# Designing a minibinder against an SRPBCC family protein

The target is an SRPBCC family protein from Micrococcales.

Target sequence: MGHHLELVQHINAPVEAVWRVLTDIPGSARTLSSITRVEIMTPGDYAEGFRWRETRKMMGKEATEEMWVADVDAPTSTTVKAHSGGADYTTRFTLAPTDGGTRLTMFFGAEMENPGTFAKVMLALFGKLGLNITRKQMARDLAEIAAKAEGRDPAAA

Starting binder sequence: DEEEEEEDAKEFIRLFKESMGEAAEIVKKKLKKKKKKGEKDVKDFAKEFDKFQDEVKKVKKVEDVYDLKDELTEYFKRLFPDDE

The two are predicted to dock like this:
């Protein structure tokens, strides 16, 4: 049982500049307005196995999620995973060069293996609301990433 | 941007009210089954849900939605015990 979203953002910056912003996890709290804290859990740079905790505030509520890099093909794609509340989350960024910059595609998927009756009912009732929240957050994140990569203040995005 | 945030909040509230309409049908079906089985708590669950429906009509702010969603989560946990 699962849901997924895909959004596309054009960015007036080369692929390498976008990649730098995407993979600068320690700096993400300055780039993404919803992130209030980032705690790095593994040594080294962004690569498969890199792991962090990320606290976000959305509409007055904070949530902390542990995330890790599952796959990297620099500078064109990266996959980040999380596990929370019985669900497995996948975020995949794909970067393609364009004539004027970069096309950034952001995929988000959530899968729940063998959900119980309560989980199924809650997903049926509030899944649409959850997807709406996620889509809006993804769009905001992408705009802020674009602004940072283009050398603008993400808050002006 | 105040205008964008206001439109986002209105859509959020509208989607919540839509979800509550779907919730009402799910509760109605579950309570019919409980009644057929002779379970004695049907009236209590129905009364409690009627209270939620009244509260939903009064929702005007996003925080109202979050408060009610938390309460509904506990209600549905009791109405649909997970894997038990």
């Amino acid at each position: 049982m699962g849901h997924h979203l895909e959004l596309v953002q054009h960015i007036n910056a080369p692929v390498e500049a976008v990649w730098r912003v995407l993979t600068d996890i320690p700096g993400s709290a300055r780039t993404l307005s919803s992130i209030t804290r980032v705690e790095i859990m593994t040594p080294g740079d962004y690569a498969e196995g890199f792991r962090w905790r990320e606290t976000r505030k959305m509409m007055g509520k904070e949530a902390t999620e542990e995330m890790w890099v599952a796959d990297v093909d620099a500078p064109t794609s990266t996959t980040v995973k999380a596990h929370s509340g019985g669900a497995d989350y996948t975020t995949r960024f794909t970067l393609a060069p364009t004539d004027g910059g970069t096309r950034l595609t952001m995929f988000f998927g959530a899968e729940m293996e063998n959900p119980g009756t309560f989980a199924k009912v809650m997903l049926a009732l509030f899944g649409k609301l959850g997807l709406n929240i996620t889509r809006k957050q993804m769009a905001r994140d992408l705009a802020e990433i674009a602004a940072k990569a283009e050398g603008r203040d993400p808050a002006a995005a | 941007d105040e205008e964008e945030e206001e439109e986002d909040a209105k859509e959020f509230i509208r989607l919540f009210k839509e979800s509550m309409g779907e919730a009402a049908e799910i509760v109605k079906k579950k309570l019919k089954k409980k009644k057929k089985k002779g379970e004695k708590d049907v009236k209590d669950f129905a009364k409690e849900f009627d209270k939620f429906q009244d509260e939903v009509k009064k929702v005007k702010k996003v925080e109202d939605v979050y408060d009610l969603k938390d309460e509904l989560t506990e209600y549905f946990k009791r109405l649909f015990p997970d894997d038990e």

All structures here, and all judgments of whether a change strengthens, weakens or preserves binding, are computed rather than measured.

## 1. K69E

Does the binder's K69E variant represent an improvement in binding to the target?

Prediction: No; modelled binding is about the same. Binder position 69, in helix 3, rests against target F126 as either lysine or glutamate. Reversing the charge makes little difference, which suggests that this contact uses the hydrocarbon stem both side chains share. The starting design is kept.

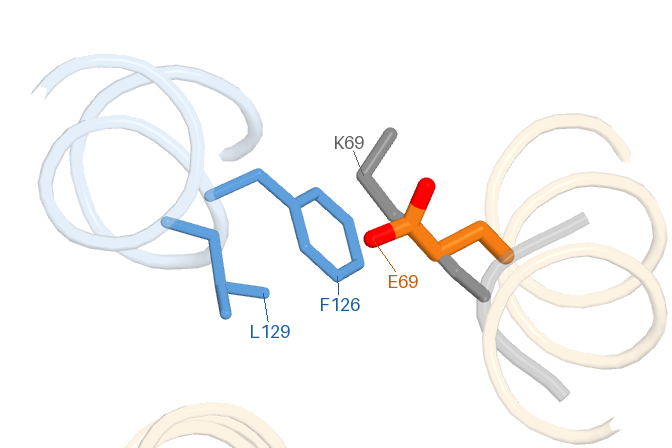
Binder change K69E beside target F126 and L129, with the old side chain gray, the new one orange and the target's residues blue. Here and below, any dashes link polar atoms that lie close in one sampled model; a bond that most other predictions lack is treated as absent in the text.

## 2. L15D, S19G and Y66W

Suppose L15D, S19G and Y66W were present. Would this design become a poorer binder?

Prediction: No, it is expected to be a better one. In binder helix 1, L15 lies against target N132, whereas D15 hydrogen-bonds to it, forms a salt bridge with target K128 and touches target L129. Binder G19 gives up serine's hydrogen bond to the target L125 backbone. In helix 3, binder W66 keeps contact with target K61 and hydrogen-bonds to the target M59 backbone.

The new polar pairings plausibly help, though no single change can take the credit. All three are carried forward.

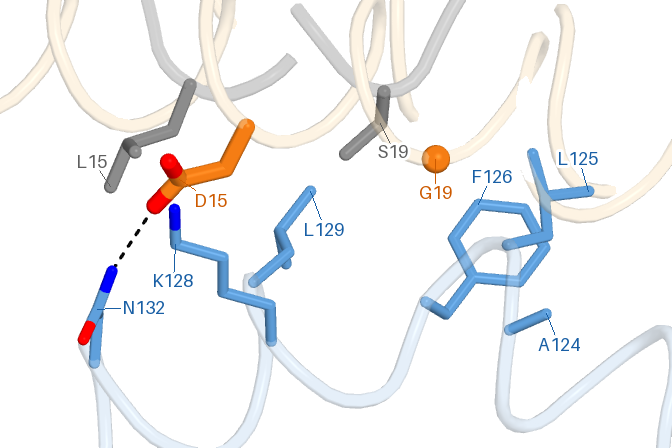
Binder changes L15D and S19G with target A124, L125, K128, L129 and N132.

## 3. F16H, K77S and D83L

Could F16H, K77S and D83L together weaken the interaction?

Prediction: Yes, they likely weaken it. Binder F16, in helix 1, nestles against target L125 and F126; histidine keeps the latter contact but trades the former for a backbone hydrogen bond. In helix 3, binder S77 still meets target F118. In the binder's terminal loop, L83 loses aspartate's hydrogen bond to the target G116 backbone and finds no lasting partner.

Either the reduced packing or the missing loop bond could be responsible. None of these changes is kept.

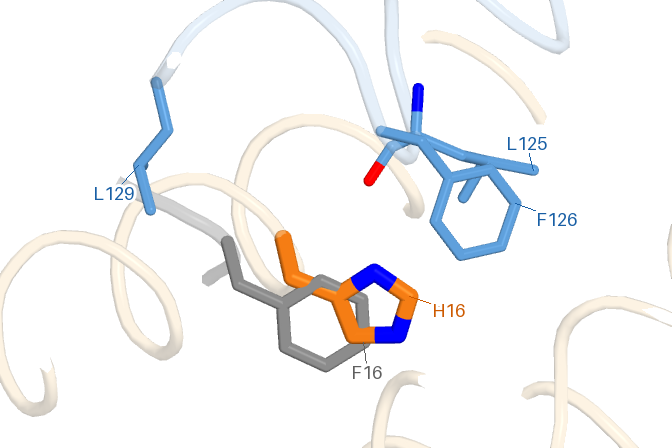
Binder change F16H with target L125, F126 and L129.

## 4. D83W

Suppose someone swapped in D83W. Would that be an upgrade for binding?

Prediction: No, a computed downgrade. Tryptophan in the binder's terminal loop leans on target T117, but aspartate's hydrogen bond to the target G116 backbone disappears. A small hydrogen-bond acceptor seems to suit this stretch of backbone better than a bulky ring does. The binder keeps D83.

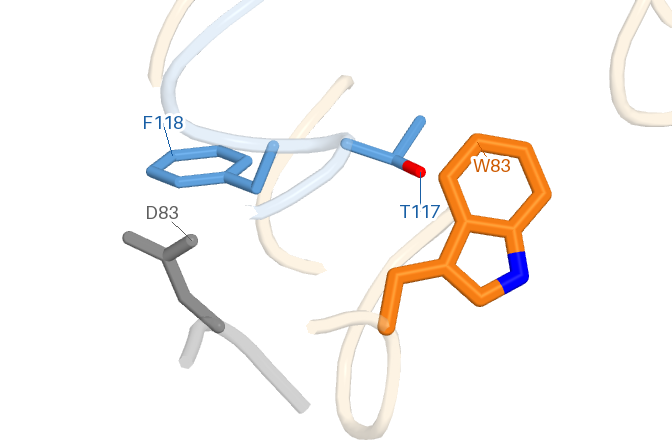
Binder change D83W near target T117 and F118, with the old binder laid onto the new pose.

## 5. K69M and F76Y

Would one anticipate the variant with K69M and F76Y to bind less well than the best design so far?

Prediction: Yes, weaker binding is anticipated. Both positions lie in binder helix 3. Methionine keeps target F126 and also reaches target L129, while tyrosine retains phenylalanine's contacts with target F118, V121 and L125 and adds M122.

These local gains do not explain the result. A hydroxyl may be costly to bury in such a nonpolar patch, and elsewhere binder V27 and K30 lose touch with the target. Both changes are dropped.

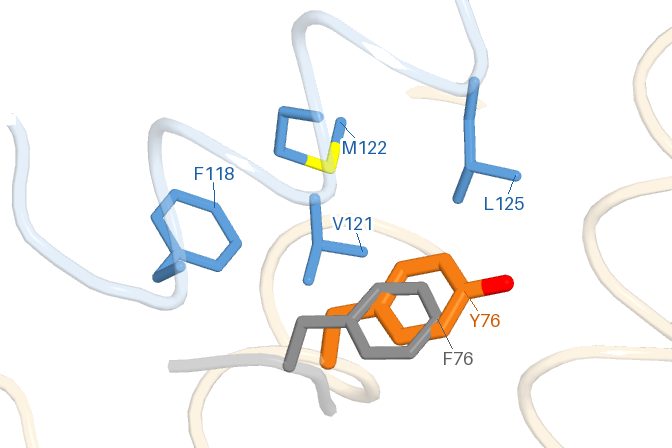
Binder change F76Y among target F118, V121, M122 and L125.

## 6. F16H

Rate F16H on its own: does it help, hurt or stay neutral?

Prediction: It hurts modelled binding. Binder H16 stays against target F126 but loses phenylalanine's contact with target L125. Histidine is smaller and more polar, so it probably covers this hydrophobic surface less well. This change may therefore account for some of the decline in variant 3. The binder keeps F16.

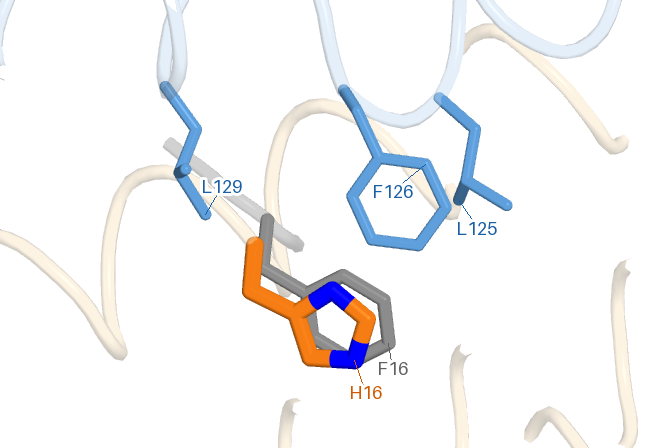
Binder change F16H alongside target L125, F126 and L129.

## 7. F16Q and M20N

Does the variant with F16Q and M20N represent an improvement in binding?

Prediction: No, a regression is expected. Binder Q16 hydrogen-bonds to the target L125 backbone but lacks the ring's packing against target L125 and F126. A turn further along helix 1, binder M20 rests on target L125, which the shorter asparagine only grazes. Binder F12 also loses target M59 and I133.

A backbone hydrogen bond appears to be poor compensation for lost hydrophobic contact here. Neither change is kept.

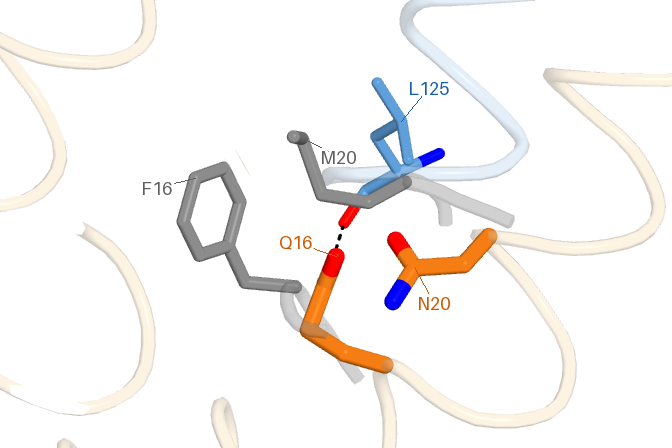
Binder changes F16Q and M20N near target L125, with the old binder laid onto the new pose.

## 8. E84L

Suppose E84L were present. Would the design become a poorer binder?

Prediction: No, it should be a better one. Binder E84, the last residue of the chain, only brushes target N114 and G116. Leucine instead settles against target F118, and nearby binder F80 gains contact with target V121, although binder V27 and K30 lose their contacts.

A nonpolar side chain against an aromatic ring plausibly helps anchor the terminal loop. E84L joins the best design so far.

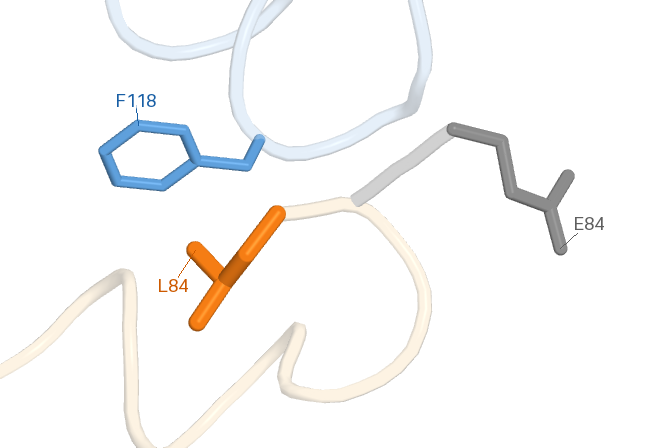
Binder change E84L beside target F118, with the old binder laid onto the new pose.

## 9. D8E, E22K and W66Y

Could D8E, E22K and W66Y weaken the interaction?

Prediction: Yes, they likely weaken it greatly. In helix 1, binder E8 still touches target K136 but lacks aspartate's salt bridge to it, and binder K22 only skims target A124, where glutamate sat more closely. Binder Y66 lies against target M59 without tryptophan's backbone hydrogen bond or its contact with target K61.

The lost salt bridge and hydrogen bond are reasonable suspects, but their effects cannot be separated. All three changes are discarded.

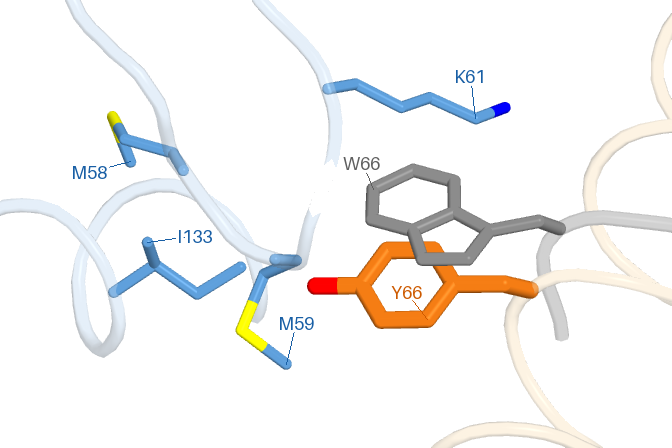
Binder change W66Y with target M58, M59, K61 and I133.

## 10. D15S, F16W and F76L

Suppose someone swapped in D15S, F16W and F76L. Would that be an upgrade?

Prediction: No, a large downgrade in computed binding. Binder S15 keeps target L129 but loses target K128 and the hydrogen bond to target N132. Binder W16, despite its size, meets target L125 and F126 but no longer L129. Binder L76 holds target F118 and V121 while releasing M122 and L125.

Every changed position gives something up, so the cost may be shared. The best design so far stands.

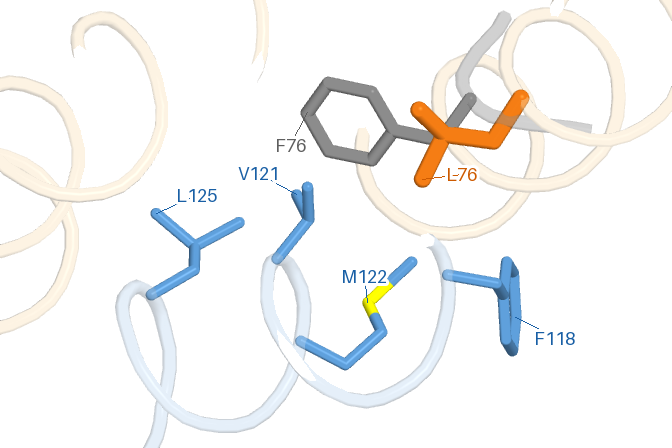
Binder change F76L among target F118, V121, M122 and L125.

## 11. K69M and F76I

Would one anticipate the variant with K69M and F76I to bind less well than the best design so far?

Prediction: Yes, much weaker binding is anticipated. Binder M69 touches target F126 just as lysine does. Binder I76 retains target F118, V121 and M122 but misses L125, with which binder F16 also loses contact.

A short, branched side chain probably cannot span the patch that phenylalanine covers, though a contribution from K69M cannot be excluded. Neither change is carried forward.

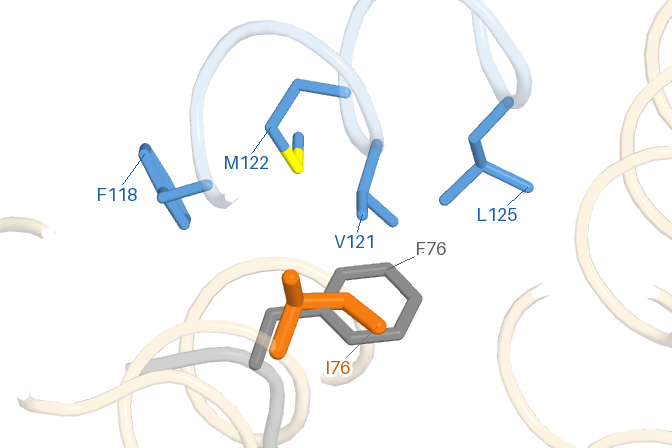
Binder change F76I among target F118, V121, M122 and L125.

## 12. F80Y and L84I

Rate F80Y with L84I: does the pair help, hurt or stay neutral?

Prediction: It hurts modelled binding. Both loop residues keep their partners: binder Y80 lies on target T117, F118 and V121, and binder I84 on target F118. Elsewhere, binder F76 loses target L125.

The contacts offer little explanation, although an added hydroxyl or different branching might shift how this end of the binder sits. The binder keeps F80 and L84.

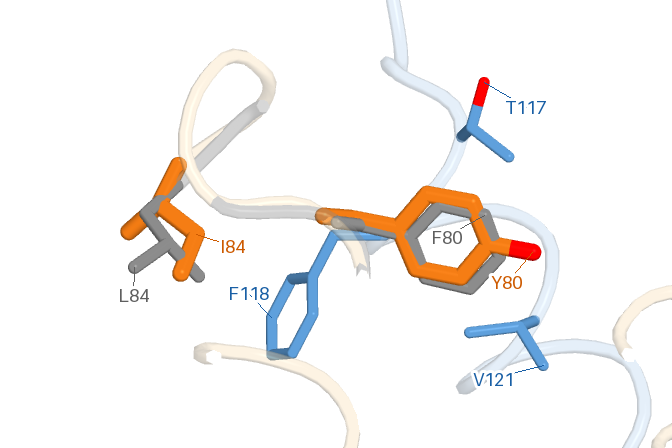
Binder changes F80Y and L84I with target T117, F118 and V121.

## 13. E22K and E25P

Does the variant with E22K and E25P represent an improvement in binding?

Prediction: Yes, an improvement is expected. In helix 1, binder position 22 touches target A124 before and after, and position 25 has no persistent target contact either way. Further off, binder W66 gains packing against target M59, and binder D83 against target F118.

The changed residues' own contacts do not explain the gain. Proline can bend or interrupt a helix, and the pair makes the binder less negative, so the effect may be indirect. Both changes are carried forward.

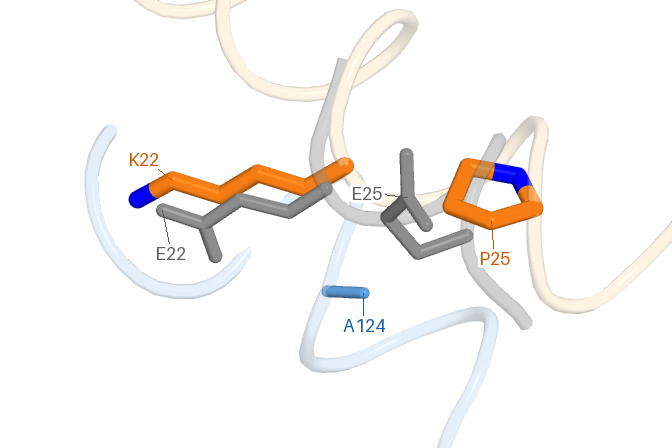
Binder changes E22K and E25P with target A124.

## 14. F12L and I26V

Suppose F12L and I26V were present. Would the design become a poorer binder?

Prediction: Yes, it is expected to be a far poorer one. In helix 1, binder L12 still meets target M59, L129 and I133, and binder V26 still meets target V121.

With the same partners throughout, the contacts leave the drop unexplained. Both replacements are smaller and may fill their hydrophobic spaces less snugly. The binder keeps F12 and I26.

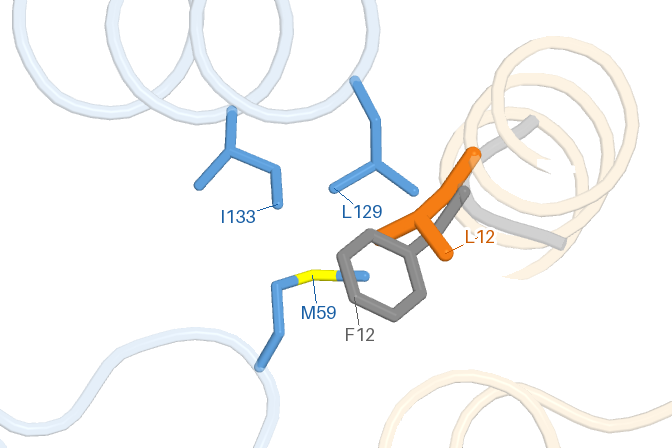
Binder change F12L among target M59, L129 and I133.

## 15. K69M and F76M

Could K69M and F76M weaken the interaction?

Prediction: Yes, they likely weaken it sharply. Binder M69 keeps target F126 and adds L129, but binder M76 reaches only target F118 and V121, losing M122 and L125. Binder L72 also parts from target L125, and binder F16 from target F126.

Like leucine and isoleucine, flexible methionine seems unable to stand in for the broad ring at binder position 76, although each was tried alongside other changes. The pair is dropped.

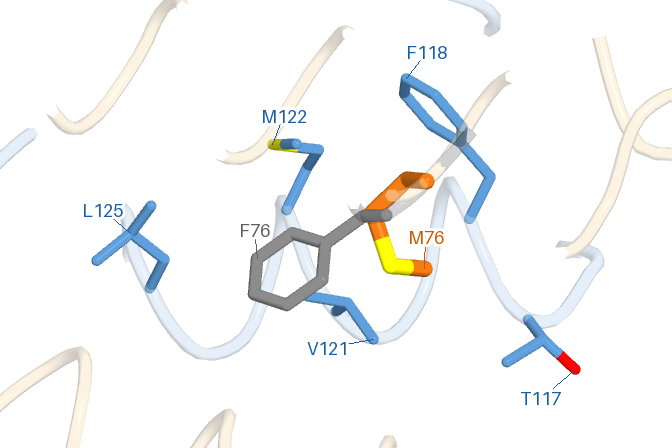
Binder change F76M with target T117, F118, V121, M122 and L125.

## 16. D15K and I26T

Suppose someone swapped in D15K and I26T. Would that be an upgrade?

Prediction: No, a steep downgrade in computed binding. Binder K15 keeps only target L129, losing the salt bridge to target K128 and the hydrogen bond to target N132. Binder K22 now also lies close to the like charge of target K128. Binder T26 still touches target V121, but brings a hydroxyl to a nonpolar contact.

Replacing attraction with repulsion around target K128 is a plausible cause, and threonine may add to it. Neither change is kept.

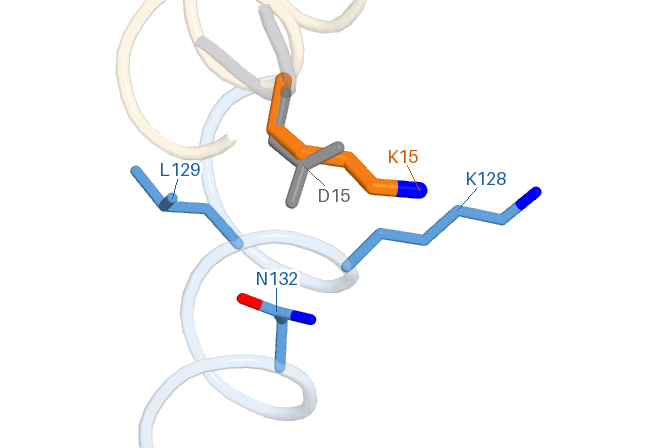
Binder change D15K with target K128, L129 and N132.

## The resulting design

The best design overall is variant 13, which carries L15D, S19G, E22K, E25P, Y66W and E84L. It is predicted to bind far better than the starting design, and its interface is modelled with confidence.

Final binder sequence: DEEEEEEDAKEFIRDFKEGMGKAAPIVKKKLKKKKKKGEKDVKDFAKEFDKFQDEVKKVKKVEDVWDLKDELTEYFKRLFPDDL

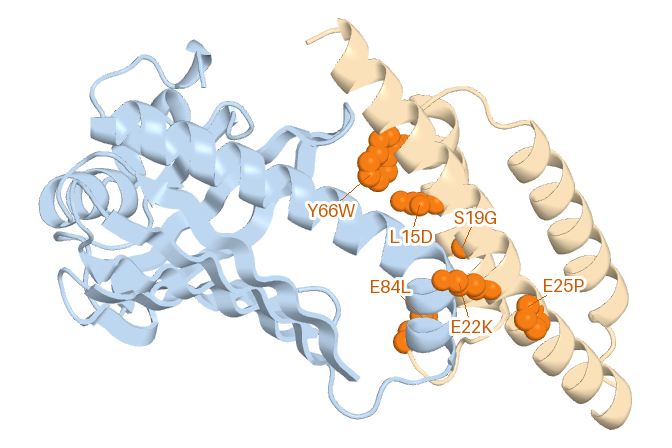
The whole final complex, with the target pale blue, the binder pale orange and the side chains that differ from the start as orange spheres.

## What this target wants from a binder

The predictions favor broad hydrophobic coverage of target F118, V121, M122, L125, F126, L129 and I133. Binder F12, F16 and F76 supply much of it, supported by M20, I26, F80 and L84. The evidence is most direct for phenylalanine at 16 and leucine at 84, where single changes were compared.

Around that patch, the favored design has well-matched polar groups. Binder D15 pairs with target K128 and N132, and binder D8 with target K136. Binder W66 hydrogen-bonds to the backbone of target M59, and binder D83 to the backbone around target G116 to F118. Binder position 69 accepts either charge in the starting design, while K22 and P25 are favored as a pair for reasons that remain unclear.

The predictions argue against polar residues at binder position 16 and bulky hydrophobic ones at 83. With less certainty, because the changes came in groups, they also argue against smaller side chains at binder positions 12, 26 and 76, hydroxyls on the rings at 76 and 80, and a positive charge at 15.